# Nanobody mutations at the surface of a BrnT family toxin

The target is a bacterial BrnT family toxin: MKFIWDESKRISNIDKHGLDFALAHLVFEGDTFTFEDNRIAYNECRFITLGLLAGTPVVVVHTETEDEIRVISLRKAVKNEQKLYFTNV

The starting nanobody, numbered sequentially along its chain, is: EVQLVESGGGLVQAGGSLRLSCAASGFDFDVSFMDWYRQAPGKQRVVVASIEPDGDAEYSNSVKGRFTISRDNAKNTVYLQMNSLKPEDTAVYYCAALDLLSGAGSAQYWGQGTQVTVSS

Structure prediction before any mutation:
Amino acid sequence: MKFIWDESKRISNIDKHGLDFALAHLVFEGDTFTFEDNRIAYNECRFITLGLLAGTPVVVVHTETEDEIRVISLRKAVKNEQKLYFTNV
Amino acid sequence: EVQLVESGGGLVQAGGSLRLSCAASGFDFDVSFMDWYRQAPGKQRVVVASIEPDGDAEYSNSVKGRFTISRDNAKNTVYLQMNSLKPEDTAVYYCAALDLLSGAGSAQYWGQGTQVTVSS
């Protein structure tokens, strides 16, 4: 599985959230809980993954092909998202 | 019962502005991913703006710089500020939600839509 992203979005995500897309692969190495969002236009499905990064609950917004994960956003989970993660893993 | 109710649509001249509102009830808005879609006559419904629970927003290229999505979690309301409107922005605009707390997995909800017409 290859992780890809838009470089300008990676930089803005560091500025906004203090988290680097380059670390997103570590989230997927642990226990995750993933939602599919089929409302996005016909070329890509959006997924929302709850997981851990260095013990901290995080949310990854991404799209996928068979071989690639495109990272769109990486942030700390809010309180209700943390509850959802720990209830389901 | 989940409800998404759009308002603020109407007729406006090119170059003008409109602000759409979407009032949400019946689910946990605070953790919902909210979107605005539009559907022009004879076209597929497409996303124009998305906003995460923490306020982080994404835009389609066709509206970036002109449209701003925002949310007020205290009022369970999402907004779309539309500036510099063009005739090609004419469409029915739909509010949509992805609710992560539905129990059996995520749930997707749609409003009834509000018509935006931009005259030249």

All structures and effects described here are computed predictions, without experimental confirmation.

## CDR1 and CDR2

Step 1 pairs V31I in CDR1 with D56S in CDR2. Against the starting design, the prediction is better. The start has no reliable placement on the target, whereas binder Ile31 now rests against the target's helical residues Asn80, Glu81 and Leu84, and binder Ser56 hydrogen-bonds to target His17. A larger hydrophobic side chain may fit the helix better, and serine may suit its site better than aspartate, but the two effects cannot be separated. This variant becomes the working design.

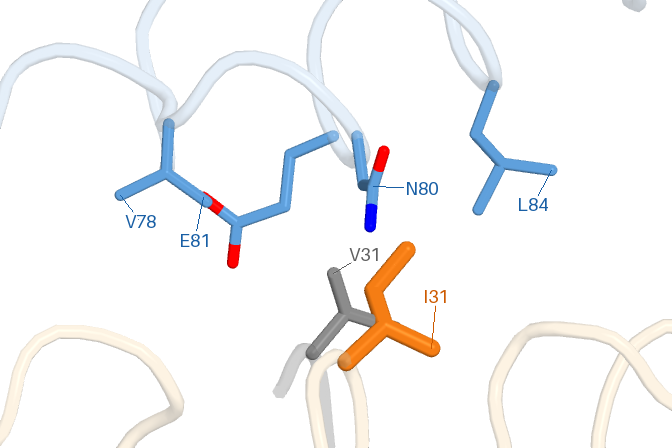
V31I near target Asn80, Glu81 and Leu84, with the old side chain gray, the new one orange and target residues blue. Dashes in these pictures mark polar contacts in a single prediction; the text goes by what most predictions agree on, which may be fewer bonds.

Step 2 is F33N, in CDR1. In silico, it should greatly lower affinity for the target. Binder Phe33 lies against Ile48 and Val61 of the target, and with asparagine there the complex no longer takes a definite shape. A small polar amide is probably a poor substitute for an aromatic ring on this hydrophobic patch, and Phe33 stays.

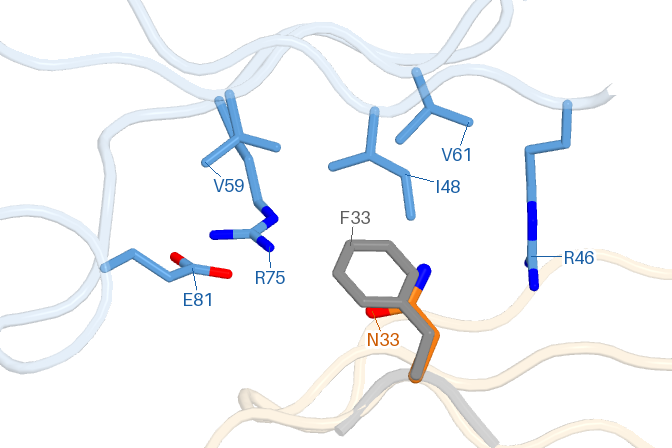
F33N laid onto the earlier pose, near target Ile48, Val59 and Val61.

Step 3 makes D54M in CDR2. From the prediction, it seems that this variant binds far less strongly than the working design. Binder Asp54 sits against target Arg75 and forms a salt bridge with it, while the variant cannot be placed with confidence. Methionine has no charge to offer the arginine, which likely accounts for the loss.

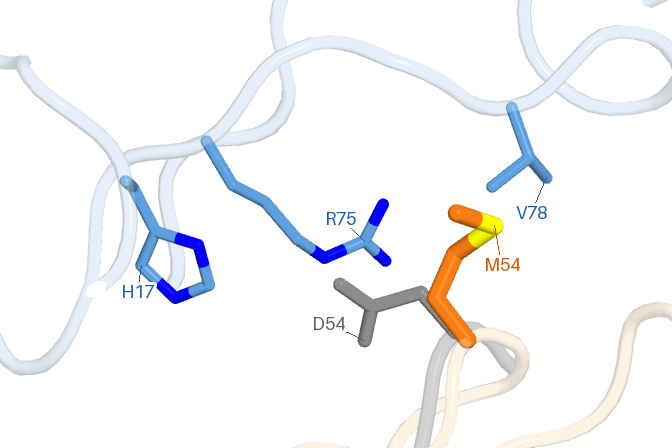
D54M laid onto the earlier pose, near target His17, Arg75 and Val78.

## The base of CDR3

Step 4 tests A97D, and its computed result is far worse than the working design's. Binder Ala97 hydrogen-bonds to target Arg39 through its backbone, and with aspartate no dependable binding mode emerges. A nearby arginine does not guarantee a salt bridge: the new carboxylate may be crowded or poorly solvated at the foot of the loop.

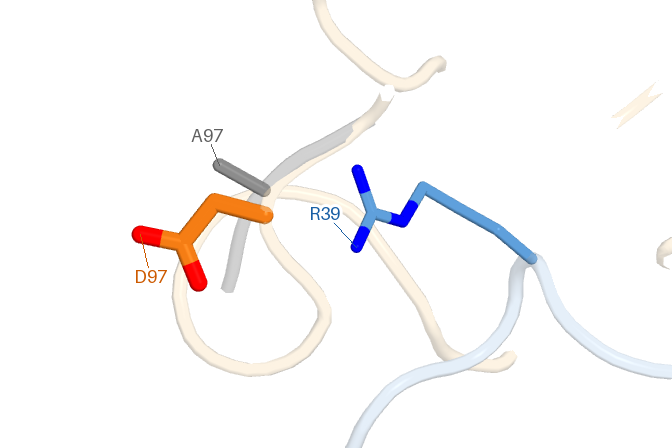
A97D laid onto the earlier pose, beside target Arg39.

Step 5 combines A96D and A97E. In silico, the pair should lower affinity sharply. Binder Ala96 only grazes target Arg39, next to the backbone bond from Ala97, and the doubly acidic variant finds no settled position. Neither mutation can be blamed alone, although the result agrees with step 4 in suggesting that this stretch prefers small, neutral residues. Both alanines remain.

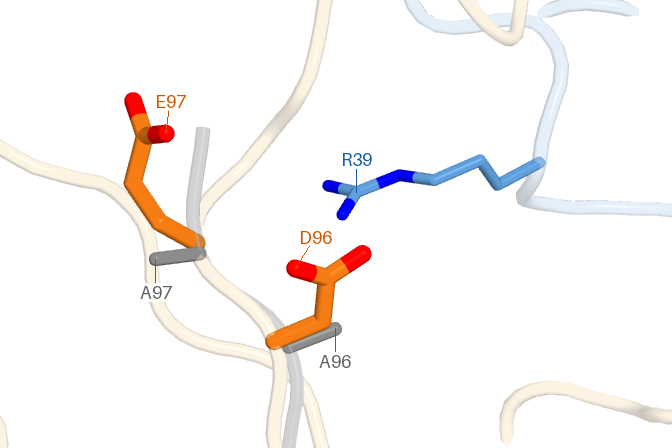
A96D and A97E laid onto the earlier pose, beside target Arg39.

Step 6 introduces S106Y and Y109Q on the other side of CDR3. As modelled, the variant seems to bind less strongly than the working design. Beforehand, binder Ser106 touches target Phe35 and the backbone of binder Tyr109 bonds to target Arg39. Afterward, the placement is too uncertain to read contacts from. Added bulk at 106 or a lost ring at 109 could each disturb the loop, and neither mutation is kept.

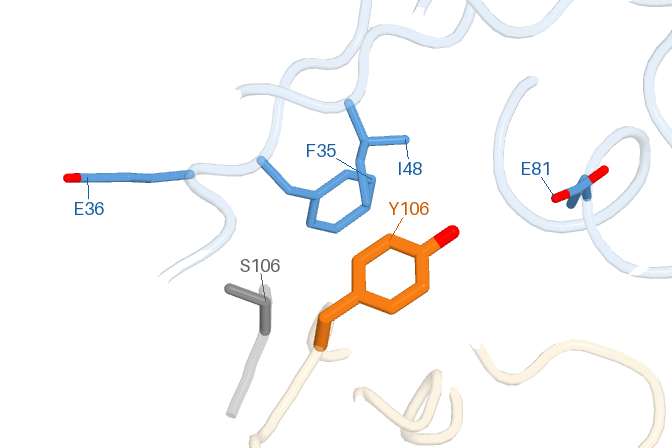
S106Y near target Phe35, Glu36, Ile48 and Glu81.

## The acidic residues of CDR2

Step 7 is E58S. Compared with the working design, it is predicted to be worse. Binder Glu58 forms a salt bridge with target Lys9 and leans on target Ile72, but the serine variant has no well-defined pose. Serine is short and neutral, so it probably gives up both the reach and the charge that suit this site.

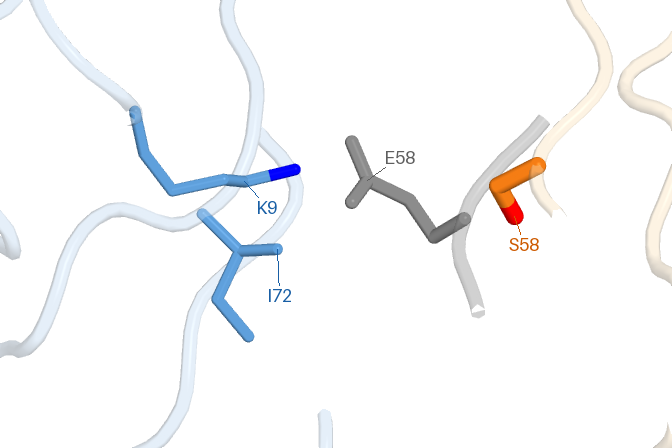
E58S near target Lys9 and Ile72.

Step 8 makes E52W, which in silico should reduce affinity a great deal. Binder Glu52 hydrogen-bonds to target Ser73 and pairs with the charge of target Arg75. With tryptophan, no convincing complex forms. The large indole cannot replace the salt bridge and may also crowd the target's strand, so Glu52 stays.

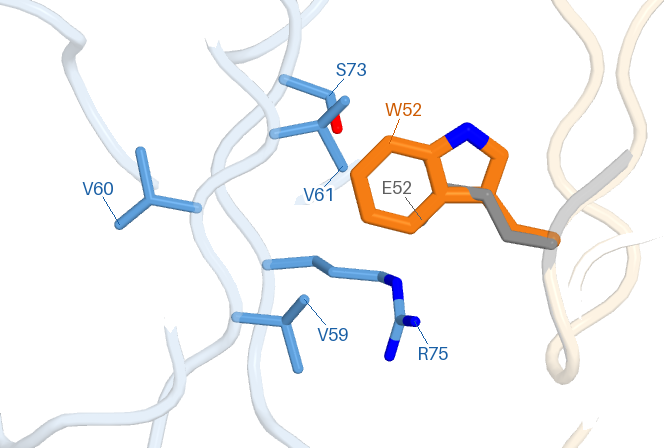
E52W laid onto the earlier pose, near target Val61, Ser73 and Arg75.

## Across CDR3 and CDR2

Step 9 places A104G in the middle of CDR3. From the prediction, it seems that this variant binds more strongly than the working design. Binder Ala104 has no consistent partner, whereas Gly104 makes a backbone hydrogen bond to target Asn88. Meanwhile, binder Ser106 loses its contact with target Phe35. Glycine allows backbone angles that other residues disfavor, which may let the loop's main chain approach the target. A104G joins the working design.

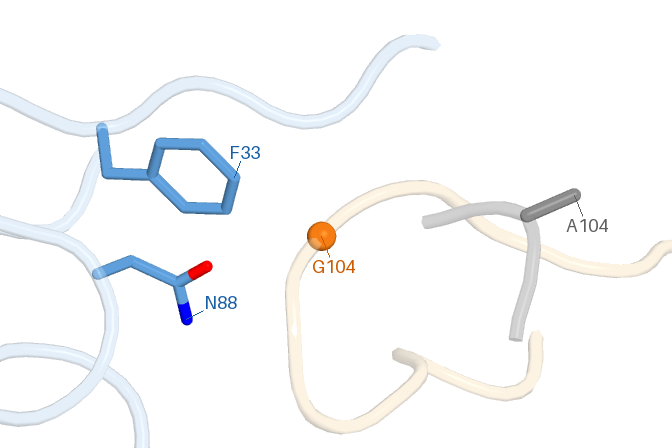
A104G near target Phe33 and Asn88, with the old binder laid onto the new pose.

Step 10 combines E52W and S56H in CDR2. Against the updated working design, the computed result is far worse. Binder Glu52 engages target Ser73 and Arg75, and binder Ser56 bonds to target His17. Replacing both leaves the nanobody without a trustworthy placement. Since E52W alone is very damaging in step 8, this result says little about histidine at 56.

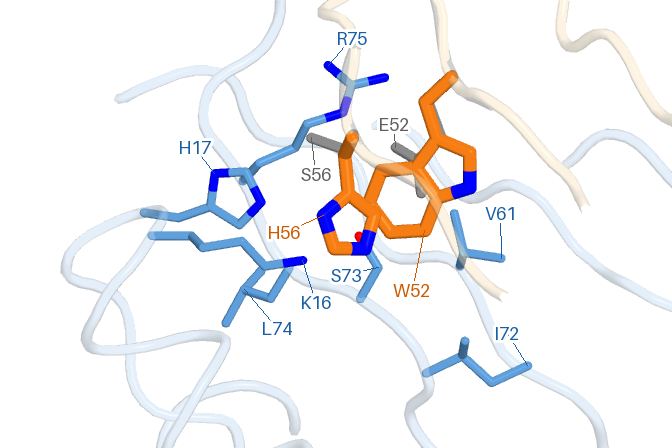
E52W and S56H laid onto the earlier pose, near target Lys16, His17, Ser73 and Arg75.

Step 11 is D99V, in CDR3. In silico, it should greatly raise affinity. Neither aspartate nor valine at 99 keeps steady contact with the target, so direct contacts do not explain the gain.

The changes lie elsewhere. Binder Asp30 gains packing and a hydrogen bond with target Asn80, and binder Phe33 reaches target Arg39. Binder Asp35 loses a close approach to the like charge of target Asp37, but also a salt bridge with target Arg46, and binder Ile31 leaves target Leu84. Valine may reshape CDR3 and so adjust how the whole nanobody sits. D99V is carried forward.

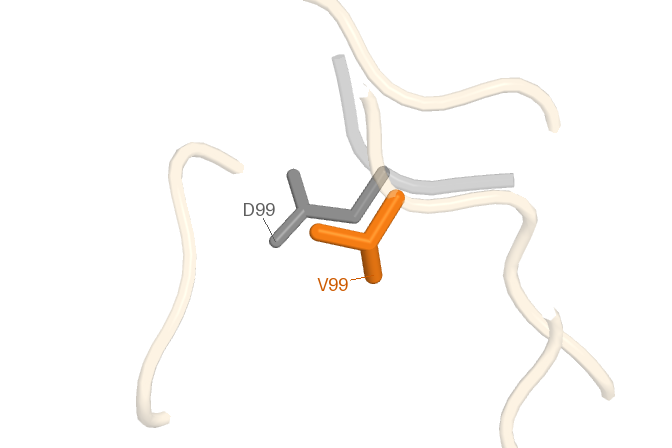
D99V, with no target residue close enough to be drawn.

## The middle of CDR3

Step 12 tests G104F. As modelled, this variant seems to bind far less strongly than the working design. Binder Gly104 now shares a backbone-to-backbone hydrogen bond with target Glu36, while Phe104 merely brushes target Phe33. A new contact between binder Leu100 and target Leu84 does not compensate. Glycine outranks both alanine and phenylalanine here, suggesting that backbone geometry matters more than side-chain surface.

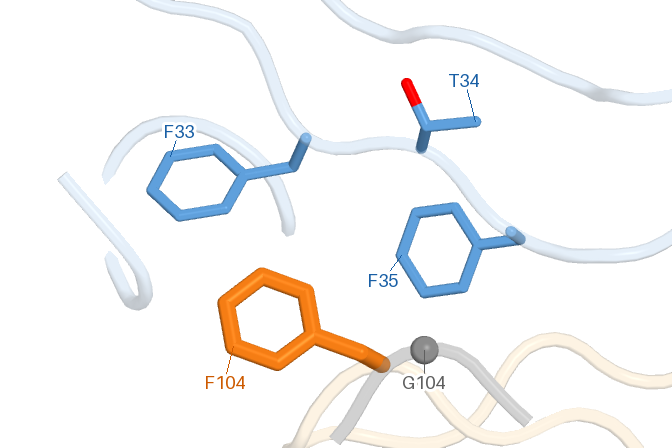
G104F near target Phe33, Thr34 and Phe35.

Step 13 makes G105P, and the prediction is far worse than for the working design. Either residue at 105 only skims target Phe35, but with proline the neighboring binder Gly104 loses its backbone bond to target Glu36. Binder Leu100 gains contact with target Leu84, and the backbone of binder Gly103 bonds to target Asn88. Proline's rigid ring probably bends the loop away from its pairing with the target strand.

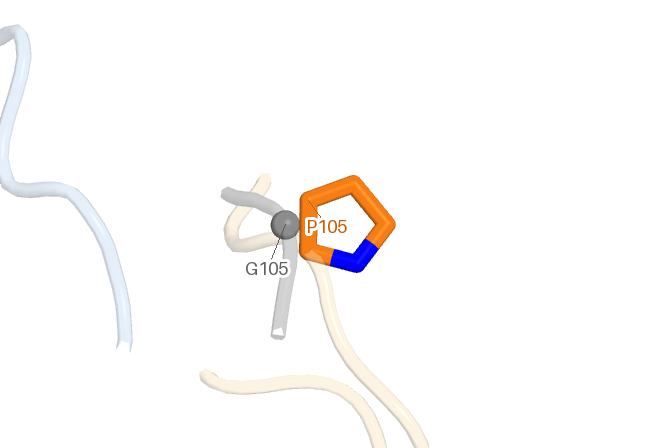
G105P, with no target residue near enough to be shown.

Step 14 pairs G104A with S106P. In silico, they should lower affinity markedly. Binder Gly104 and Ser106 both hydrogen-bond to the backbone of target Glu36. In their place, Ala104 has no lasting contact and Pro106 rests on target Phe35.

Elsewhere, binder Asp30 and Phe33 lose their contacts with target Asn80 and Arg39, respectively, and binder Asp35 again approaches target Asp37. Binder Val47 gains packing against target Ile40, and binder Ala97 a backbone bond to target Arg39. Losing both bonds to the strand is a plausible cause, though each mutation's share is unknown. Neither is kept.

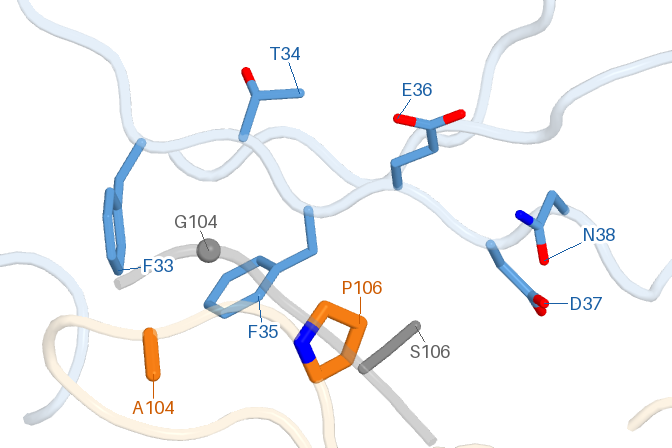
G104A and S106P beside target residues Phe33 through Asn38.

## The CDR2 loop and the target's helices

Step 15 is A57D. From the prediction, it seems that this variant binds about as strongly as the working design. Binder Ala57 makes a backbone hydrogen bond to target Lys16, whereas Asp57 hardly reaches that lysine, and binder Tyr37 loses contact with target Ile40. The added charge yields no salt bridge, and Ala57 is retained.

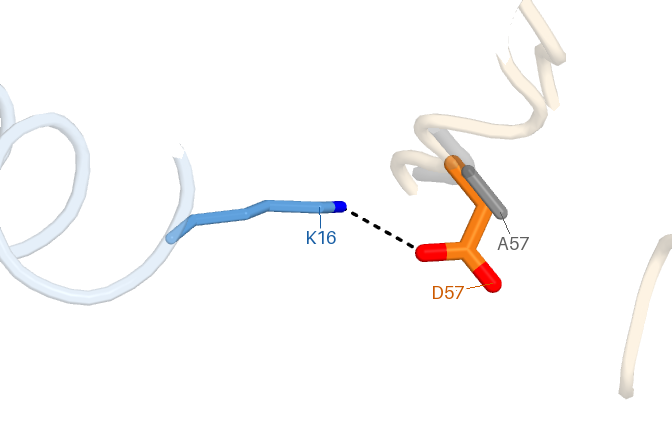
A57D beside target Lys16.

Step 16 makes P53N. Set against the working design, its computed result is far worse. Binder Pro53 lies against target Glu81, and Asn53 hydrogen-bonds to it instead. Binder Leu100 gains contact with target Leu84, but binder Asp30 no longer packs against target Asn80, nor binder Phe33 against target Arg39. Proline may hold CDR2 in a shape that is worth more than the new hydrogen bond.

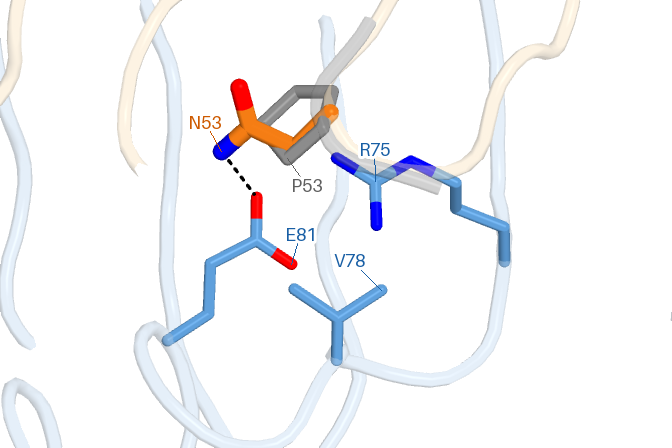
P53N near target Arg75, Val78 and Glu81.

## The whole interface

The best design carries V31I, D56S, D99V and A104G. It has a confidently modelled interface and is predicted to bind far better than the start: EVQLVESGGGLVQAGGSLRLSCAASGFDFDISFMDWYRQAPGKQRVVVASIEPDGSAEYSNSVKGRFTISRDNAKNTVYLQMNSLKPEDTAVYYCAALVLLSGGGSAQYWGQGTQVTVSS

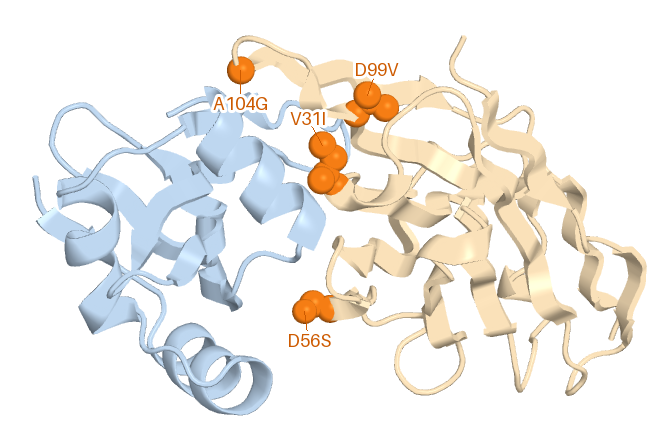
The whole complex, with the target pale blue, the binder pale orange and side chains that differ from the start as orange spheres.

The predictions favor an acidic CDR2 facing the target's basic residues. Binder Glu52 and Asp54 pair with target Arg75, and binder Glu58 pairs with a target lysine, Lys16 in this design. Nearby they favor hydrophobic packing, with binder Phe33 against target Ile48 and Arg39, and binder Ile31 and Pro53 against the helix bearing target Glu81. Binder Asp30 adds a hydrogen bond to target Asn80.

The target loop from Arg39 to Ala41 is held by a salt bridge from binder Asp35, by CDR3 residues Leu98 and Gln108, and by framework residues Tyr37, Val47 and Trp110. Within CDR3, the predictions favor valine over aspartate at 99, glycines at 104 and 105, and serine at 106. In that arrangement the loop bonds to the backbone of target Glu36, while binder Leu100 rests on target Phe35.

The predictions argue against removing the CDR2 acids at 52, 54 or 58, putting asparagine at binder position 33 or 53, adding acidic residues in the 96–97 stretch, and bringing bulk or proline into the glycine-rich part of CDR3.